Q: A tryptophan lies close to a cluster of acidic side chains in the site on this target, a 4'-phosphopantetheinyl transferase domain-containing protein from Bacillaceae.

The target sequence is: MIEWEMTNSIPPLTKQVCQVWLADISDLQSWHIQLLDRKERERVQLFRNEQDRACFMIGCVISRFVLAAQLNVDPHEVPIDRTCPACRQAHGRPQLLGLSFQWSIAHSGKKVLVAFTDGTPVGVDVERLDNSSLLDIKQMANEVLTEEEKYHLFQAFPQEQRKVFYTYWTRKEAILKAMGKGLQISPLHVIVSAPHQIPRLLDFKDNPDCIHHAVMYPLEMDDSYVASLALLGDTCKRIERYDARMLLREGFR

The starting design, a 66-residue minibinder, is: MTDIEYILFLVRKGDIDFLELLRMVRKILKKGNKKEYKEFLKEIIEIMEMRGDYSETFKRLLKEFE

Here is the predicted structure of the unmutated complex.
Amino acid sequence: MIEWEMTNSIPPLTKQVCQVWLADISDLQSWHIQLLDRKERERVQLFRNEQDRACFMIGCVISRFVLAAQLNVDPHEVPIDRTCPACRQAHGRPQLLGLSFQWSIAHSGKKVLVAFTDGTPVGVDVERLDNSSLLDIKQMANEVLTEEEKYHLFQAFPQEQRKVFYTYWTRKEAILKAMGKGLQISPLHVIVSAPHQIPRLLDFKDNPDCIHHAVMYPLEMDDSYVASLALLGDTCKRIERYDARMLLREGFR
Amino acid sequence: MTDIEYILFLVRKGDIDFLELLRMVRKILKKGNKKEYKEFLKEIIEIMEMRGDYSETFKRLLKEFE
């Protein structure tokens, strides 16, 4: 069992590490809204349910805490840019212009993950296993899994099929997020290893050479979730796993 | 805000991945008014194509309604 270290002391992001912070939305605090910028606060008000709102806020807050520590500024002052390079609208992946820090945010159910690097493209994904019925999973598999991946899914016992499906999906999504491609590339173009195997990128049809530079990691969580992490470019990083409860409740020191 | 309006909000803001979008769209489509849902799918496809997104799944879903 890999354990998540609880701390509110944020270590430096060196080129040798990837930091992954895990949060539960129950740790959201009333003062967290004050850390967000104007655009983030406007977006908070548009979420229809409390769970989606809390996940968004927690992702923003963790991002701001960790990056503020690296920049030695107040969290509110971190200059996060979300401009989409294609259409210039504010739906793009969050970034710090002119700086090498990169991060990826994922949430599902009550959990939020934020992964951080210095200079290495990173992607993280998490899924609660009960997000979809088995019937829905069978229908969605036609759009997400290759024929070989579907074969492995449907050979699994029904009680394991959610875990098989979401393990494939989180591996594909982590890769797509690390590539910065989001909705631009079909999940069918991203071929990943089967759930019982060590996580690996096996083929990426749009740029096959990237399989030589992709490293994947499982992220162990409670039995209701699966999560995956992908890094591009560097092959040897230490993965530091932090529980954000103390950080969220107390702020960083 | 209706379910359709909320999904469009999430798409416009980039707060949704492919699987979540697919799941939400399929849930809406099960609820039933085919004419309204054709227009909904057309709008999603238009937004995605304007941004260079992969829209083929939703185009196939649209054809199933025709």

How does the binder sit?

A: Its first helix lies against target Leu46, Phe47 and Arg48, and its second against target Met140 and that tryptophan, Trp169. All structures here are computed, as is every verdict on whether a change strengthens, weakens or maintains binding.

Q: What comes of the binder mutations Lys13→Phe + Leu19→Phe + Tyr54→His?

A: Predicted affinity falls sharply. Phe19 keeps the leucine's contacts with target Met140, Phe165, Tyr166 and Trp169 and reaches Glu127. Phe13 meets target His91, and His54 preserves a backbone hydrogen bond to target Leu183. However, binder Phe18 loses target Glu143, so the larger ring at 19 may disturb its neighbor.

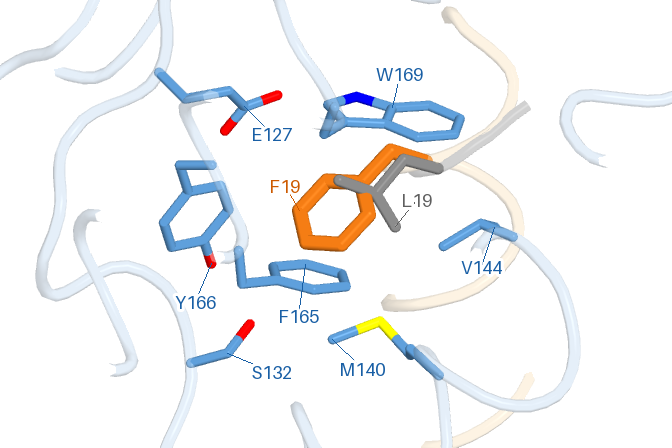
Leu19→Phe near target Met140, Phe165, Tyr166 and Trp169, with the old side chain gray, the new one orange and target residues blue. Each close-up shows one of several predicted models, with close polar atoms joined by dashes; some don't hold up in repeat predictions, and the text doesn't count them.

Q: And Arg12→Trp + Gly52→Phe + Asp53→Thr?

A: The calculation strongly disfavors it. Trp12 gains packing on target Gln89 and His91, Phe52 reaches target Ala86, and Thr53 keeps the aspartate's contact with target Leu183. The contacts do not explain the drop, though the loop may need glycine's flexibility.

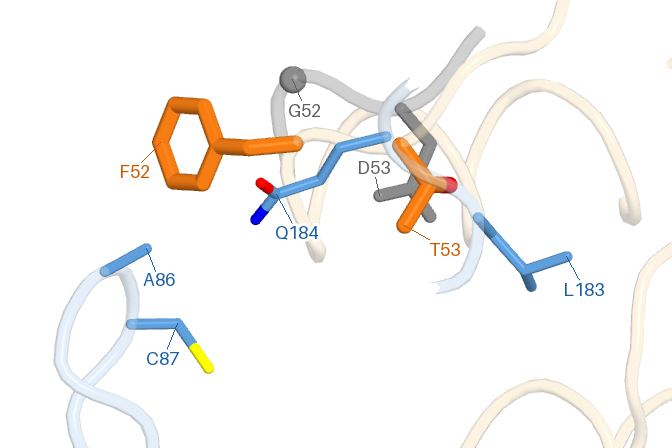
Gly52→Phe and Asp53→Thr beside target Ala86 and Leu183.

Q: What about Thr2→Asp + Tyr6→Trp + Phe18→Val + Tyr54→Glu?

A: It is far inferior by the score. The binder shifts, and Asp2 barely reaches target Arg48. Trp6 loses the tyrosine's packing on target Phe47 and Arg48 and its hydrogen bond to Asp52. The smaller Val18 gives up target Glu143 and Val144, while Glu54 leaves target Ser186.

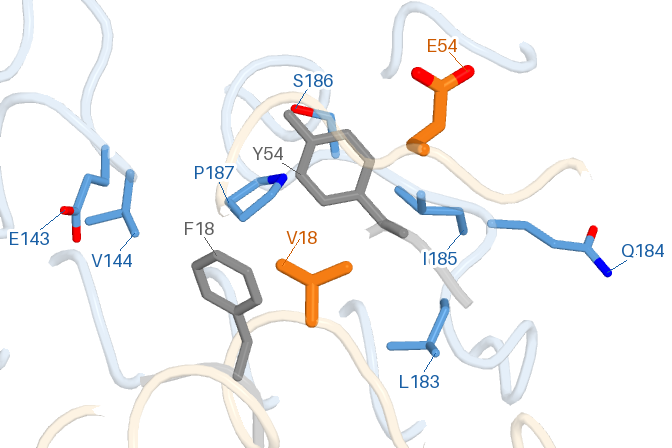
Phe18→Val and Tyr54→Glu near target Glu143, Val144, Leu183 and Pro187.

Q: How does Tyr6→Ile + Leu19→Phe + Leu22→Pro + Arg26→Asn fare?

A: Predicted affinity drops steeply. No reliable binding arrangement emerges, so the new contacts are unknown. Leu22 lay against target Met140 and Glu143, and proline, lacking a backbone NH, could break the helix there.

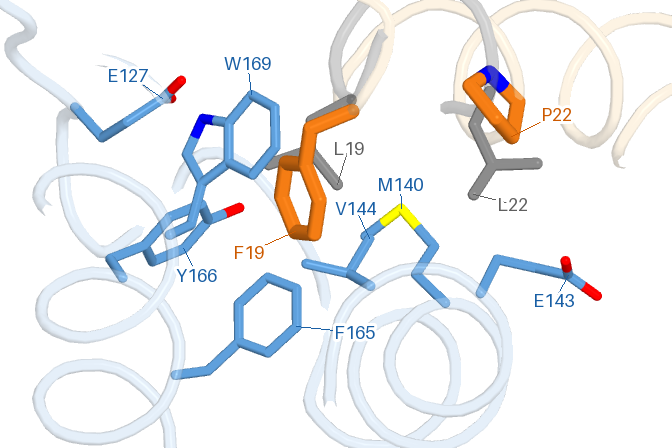
Leu19→Phe and Leu22→Pro near target Met140, Glu143 and Trp169, with the mutant laid onto the earlier design's pose.

Q: And Tyr6→Phe + Lys13→Pro + Leu19→Phe + Lys30→Met?

A: This mutant is disfavored by the calculation. Phe6 keeps target Phe47 but has no hydroxyl for Asp52, Pro13 meets target His91, and Met30 forfeits a salt bridge to target Asp136. The binder moves, taking Phe19 away from target Met140, Phe165 and Tyr166 toward Val144, Leu176 and Pro187. The starting design remains the best so far.

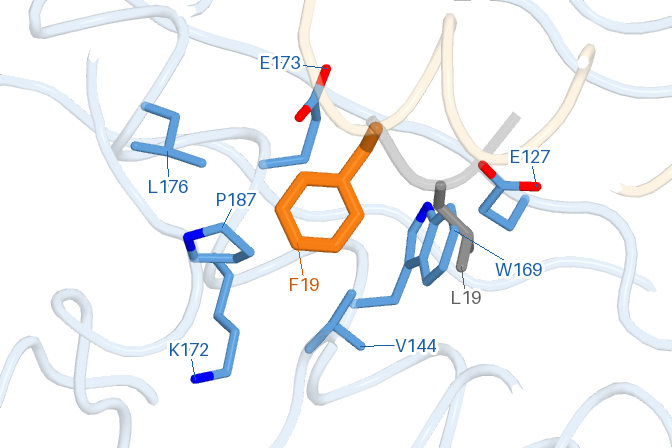
Leu19→Phe among target Val144, Trp169, Leu176 and Pro187.

Q: What happens with Lys13→Glu + Asp15→Glu?

A: Predicted affinity rises, making this the best design so far. Lys13 only grazed target Arg43, a like charge, whereas Glu13 forms a salt bridge with it. Glu15 keeps the aspartate's bridge to that arginine and, being one carbon longer, also packs against it and target Phe47 and Phe56. Either mutation could be responsible, and both carry forward.

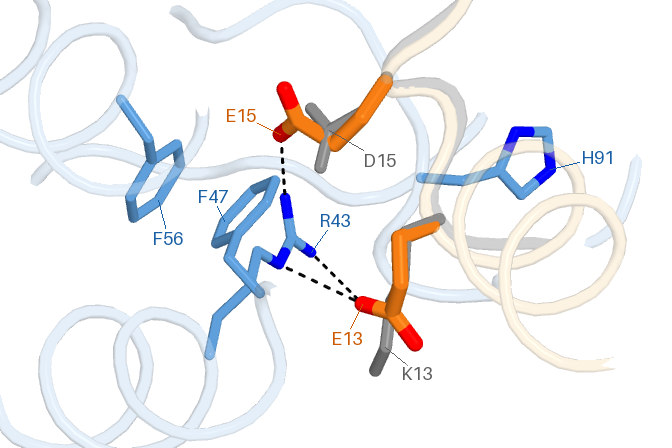
Lys13→Glu and Asp15→Glu beside target Arg43, Phe47 and Phe56.

Q: From there, what does Glu13→Trp + Leu19→Asn + Arg51→Thr do?

A: By the score, it is much inferior. Trp13 trades the salt bridge for packing on target Arg43, Leu46 and Ala90, and Thr51 loses the arginine's hydrogen bond to target His91. Asn19 retains only target Trp169, as might be expected of a polar amide on a largely hydrophobic surface.

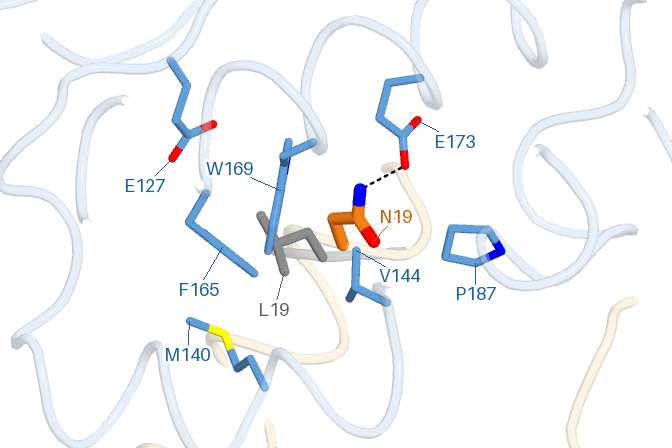
Leu19→Asn near target Met140, Phe165 and Trp169.

Q: And Asp3→Thr + Glu15→Asn + Ile16→Trp + Tyr54→Trp?

A: The calculation disfavors it heavily. Neutral Thr3 and Asn15 give up salt bridges to target Arg48 and Arg43 respectively, and Trp16 finds no stable partner. Trp54 spreads along the target loop from Gln184 to Pro187, apparently without making up for those losses.

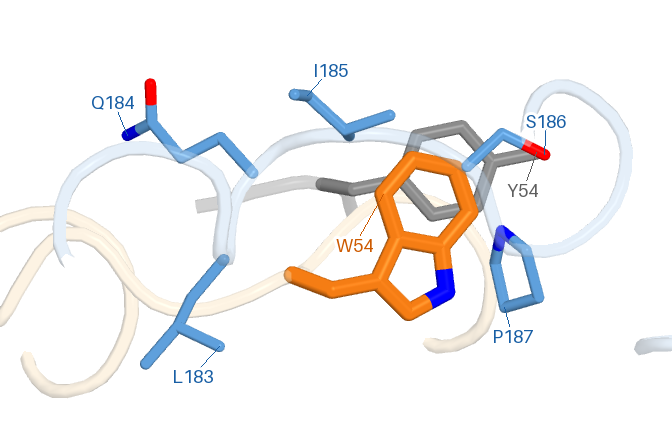
Tyr54→Trp along the target loop from Leu183 to Pro187.

Q: What of Leu10→Tyr + Glu13→Asp + Arg26→Ile?

A: Predicted affinity falls. Tyr10 keeps target Phe47 and adds a hydrogen bond to Asp52, Asp13 still pairs with target Arg43, and Ile26 rests on target Gln139. The cost may lie elsewhere, since binder Glu15 loses target Phe47 and binder Phe18 loses target Glu143.

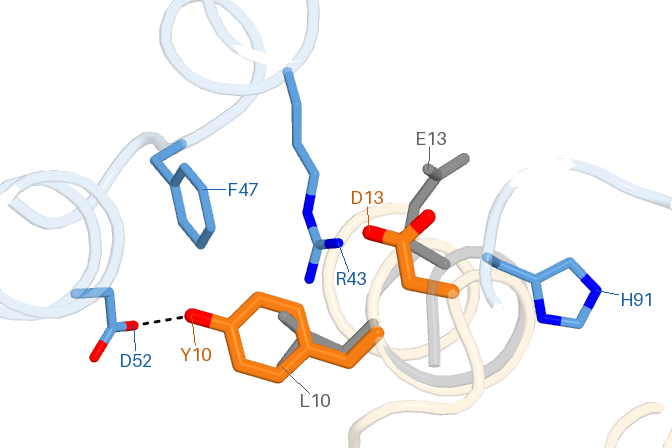
Leu10→Tyr and Glu13→Asp near target Arg43, Phe47, Asp52 and His91.

Q: And Leu10→Lys + Arg23→His + Asp53→Trp?

A: It is superior by the score and becomes the best design so far, with all three mutations kept. Lys10 exchanges packing on target Phe47 for a salt bridge with Asp52. His23 packs against target Ser132, where arginine made a hydrogen bond, and stays on Met140. Trp53's broad ring covers target Gln184 as well as Leu183. Their separate contributions are unknown.

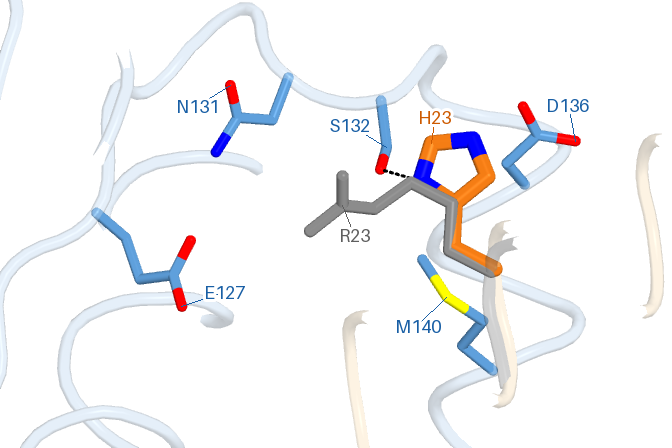
Arg23→His beside target Ser132 and Met140.

Q: How about Leu19→Tyr + Leu22→Tyr + Arg26→Trp + Arg60→His?

A: Predicted affinity plunges, and the binder cannot be placed with confidence. Bulky rings may overcrowd the helix face that met target Gln139 and Met140. The mutant also removes Arg60, which formed a salt bridge with target Glu143.

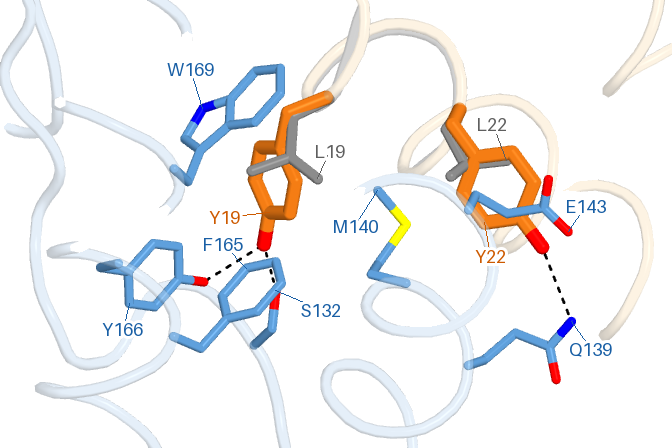
Leu19→Tyr and Leu22→Tyr near target Met140, Glu143 and Trp169.

Q: What is the outcome for Gly14→Ala + Glu15→Asp + Phe18→Trp?

A: It is strongly disfavored by the calculation. Ala14 packs on target His91, but the shorter Asp15 loses target Arg43 and Phe56. Trp18 meets target Trp169 while leaving Glu143 and Val144. Valine lost that same pair, suggesting that phenylalanine is a good fit.

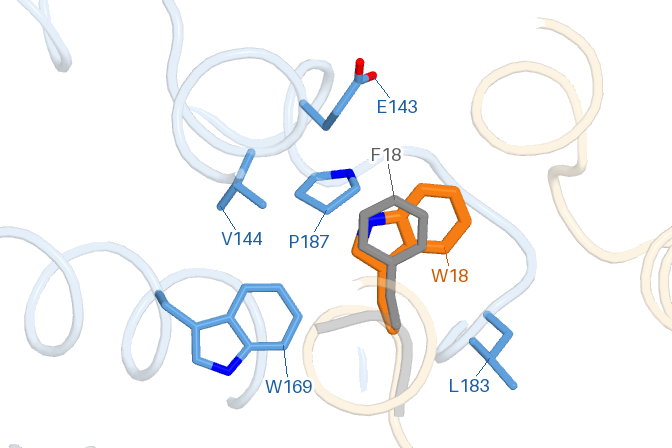
Phe18→Trp among target Glu143, Val144, Trp169, Leu183 and Pro187.

Q: And Thr2→Ser + Glu13→Lys + His23→Arg + Trp53→Glu?

A: The score marks it as inferior. Ser2 preserves a backbone hydrogen bond to target Arg48, but Lys13 replaces the salt bridge to target Arg43 with a likely repulsion. Arg23 leaves target Ser132 and Met140 for Asn131 and Tyr166, and Glu53 loses target Gln184.

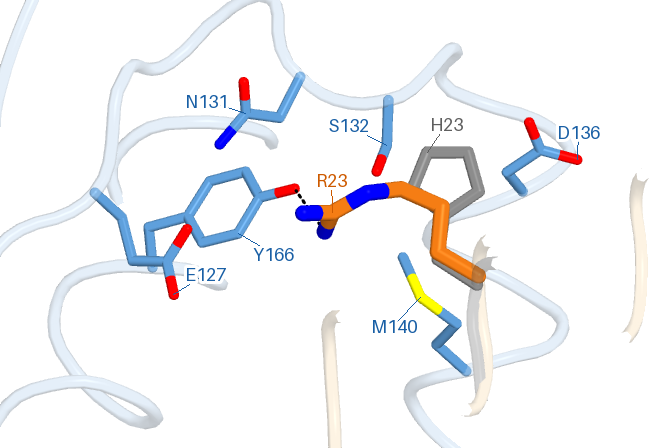
His23→Arg near target Asn131, Ser132, Met140 and Tyr166.

Q: What about His23→Arg + Arg51→Asn + Trp53→Gln?

A: Predicted affinity falls here too, although Arg23 now keeps target Met140, hydrogen-bonds to Ser132 and forms a salt bridge with Glu127. Asn51 loses the arginine's hydrogen bond to target Gln89, and Gln53 loses target Gln184. Both this mutant and the previous one hint that histidine at 23, tryptophan at 53, or both are useful.

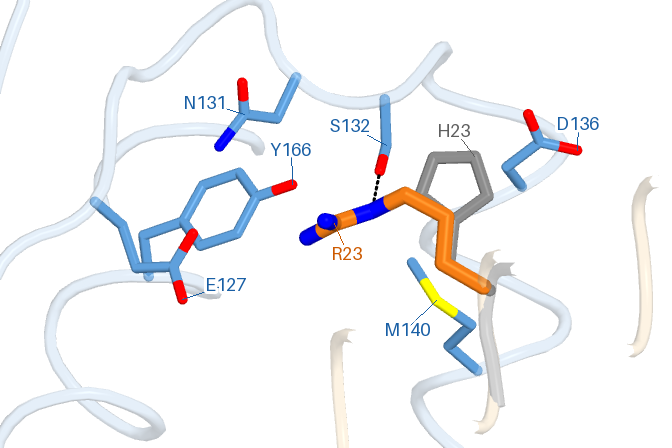
His23→Arg beside target Glu127, Ser132 and Met140.

Q: And Phe9→Trp + His23→Met + Arg26→Ile + Leu61→Trp?

A: The calculation favors it, and all four mutations enter the best design so far. Trp9 keeps target Leu46 and Phe47. Met23 stays on target Met140 and swaps Ser132 for Asn131, while Ile26 trades a hydrogen bond to target Gln139 for packing on Gln139 and Met140. Unlike the leucine, Trp61 reaches target Glu143, packing on it and forming a hydrogen bond. Better nonpolar coverage may explain the gain, but Ile26 also appeared in an inferior mutant, and no mutation can be singled out.

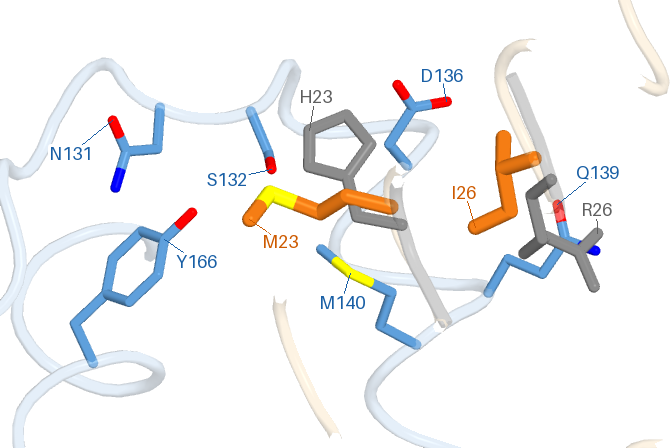
His23→Met and Arg26→Ile near target Asn131, Gln139 and Met140.

Q: What does Arg12→Gln + Glu13→Ala + Glu15→Phe + Arg60→Gln give?

A: A large fall in predicted affinity. Ala13 and Phe15 abandon the salt bridges to target Arg43, and Gln60 the one to target Glu143. Gln12 loses a backbone hydrogen bond to target His91. Phe15 packs on target Phe47, Asp52, Phe56 and His107, which seems a poor substitute for the charge pairing.

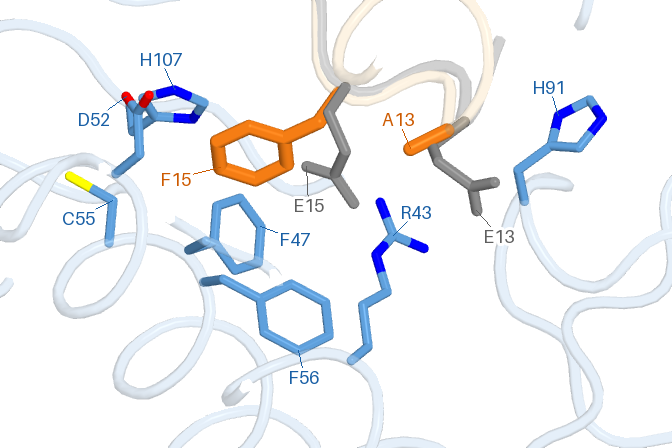
Glu13→Ala and Glu15→Phe near target Arg43, Phe47, Phe56 and His107.

Q: Which design is best overall?

A: The one carrying Phe9→Trp + Leu10→Lys + Lys13→Glu + Asp15→Glu + Arg23→Met + Arg26→Ile + Asp53→Trp + Leu61→Trp. It is far superior to the start by the score, and its interface is predicted with confidence.

Its sequence is: MTDIEYILWKVREGEIDFLELLMMVIKILKKGNKKEYKEFLKEIIEIMEMRGWYSETFKRWLKEFE

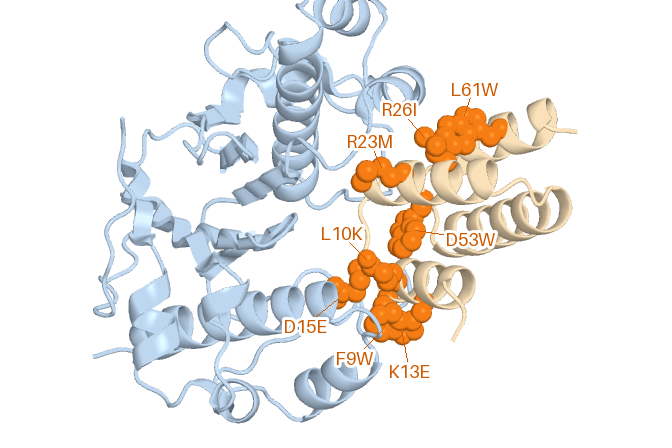
The final complex, with the target pale blue, the binder pale orange and side chains that differ from the start as orange spheres.

Q: So what does this target want from a binder?

A: Mutations always came in groups, so the lessons are inferences. The predictions favor a hydrophobic center, with binder Phe18 against target Glu143, Val144, Leu183 and Pro187, Leu19 against target Met140, Phe165, Tyr166 and Trp169, and Leu22, Met23 and Ile26 around target Met140.

Around that center they favor complementary charges: binder Glu13 and Glu15 for target Arg43, Lys10 for target Asp52, Lys30 for target Asp136, and Arg60 for target Glu143. Aromatic rings suit binder positions 6 and 9 by target Phe47, 53 and 54 along the target's Leu183 loop, and 61 at target Glu143, where tryptophan also offers a hydrogen bond.

They weigh against resizing binder Phe18, putting aromatic or polar side chains at 19, placing proline in the second helix, and removing the acids facing target Arg43. Extra packing seems a poor bargain when it costs those salt bridges or disturbs the hydrophobic center.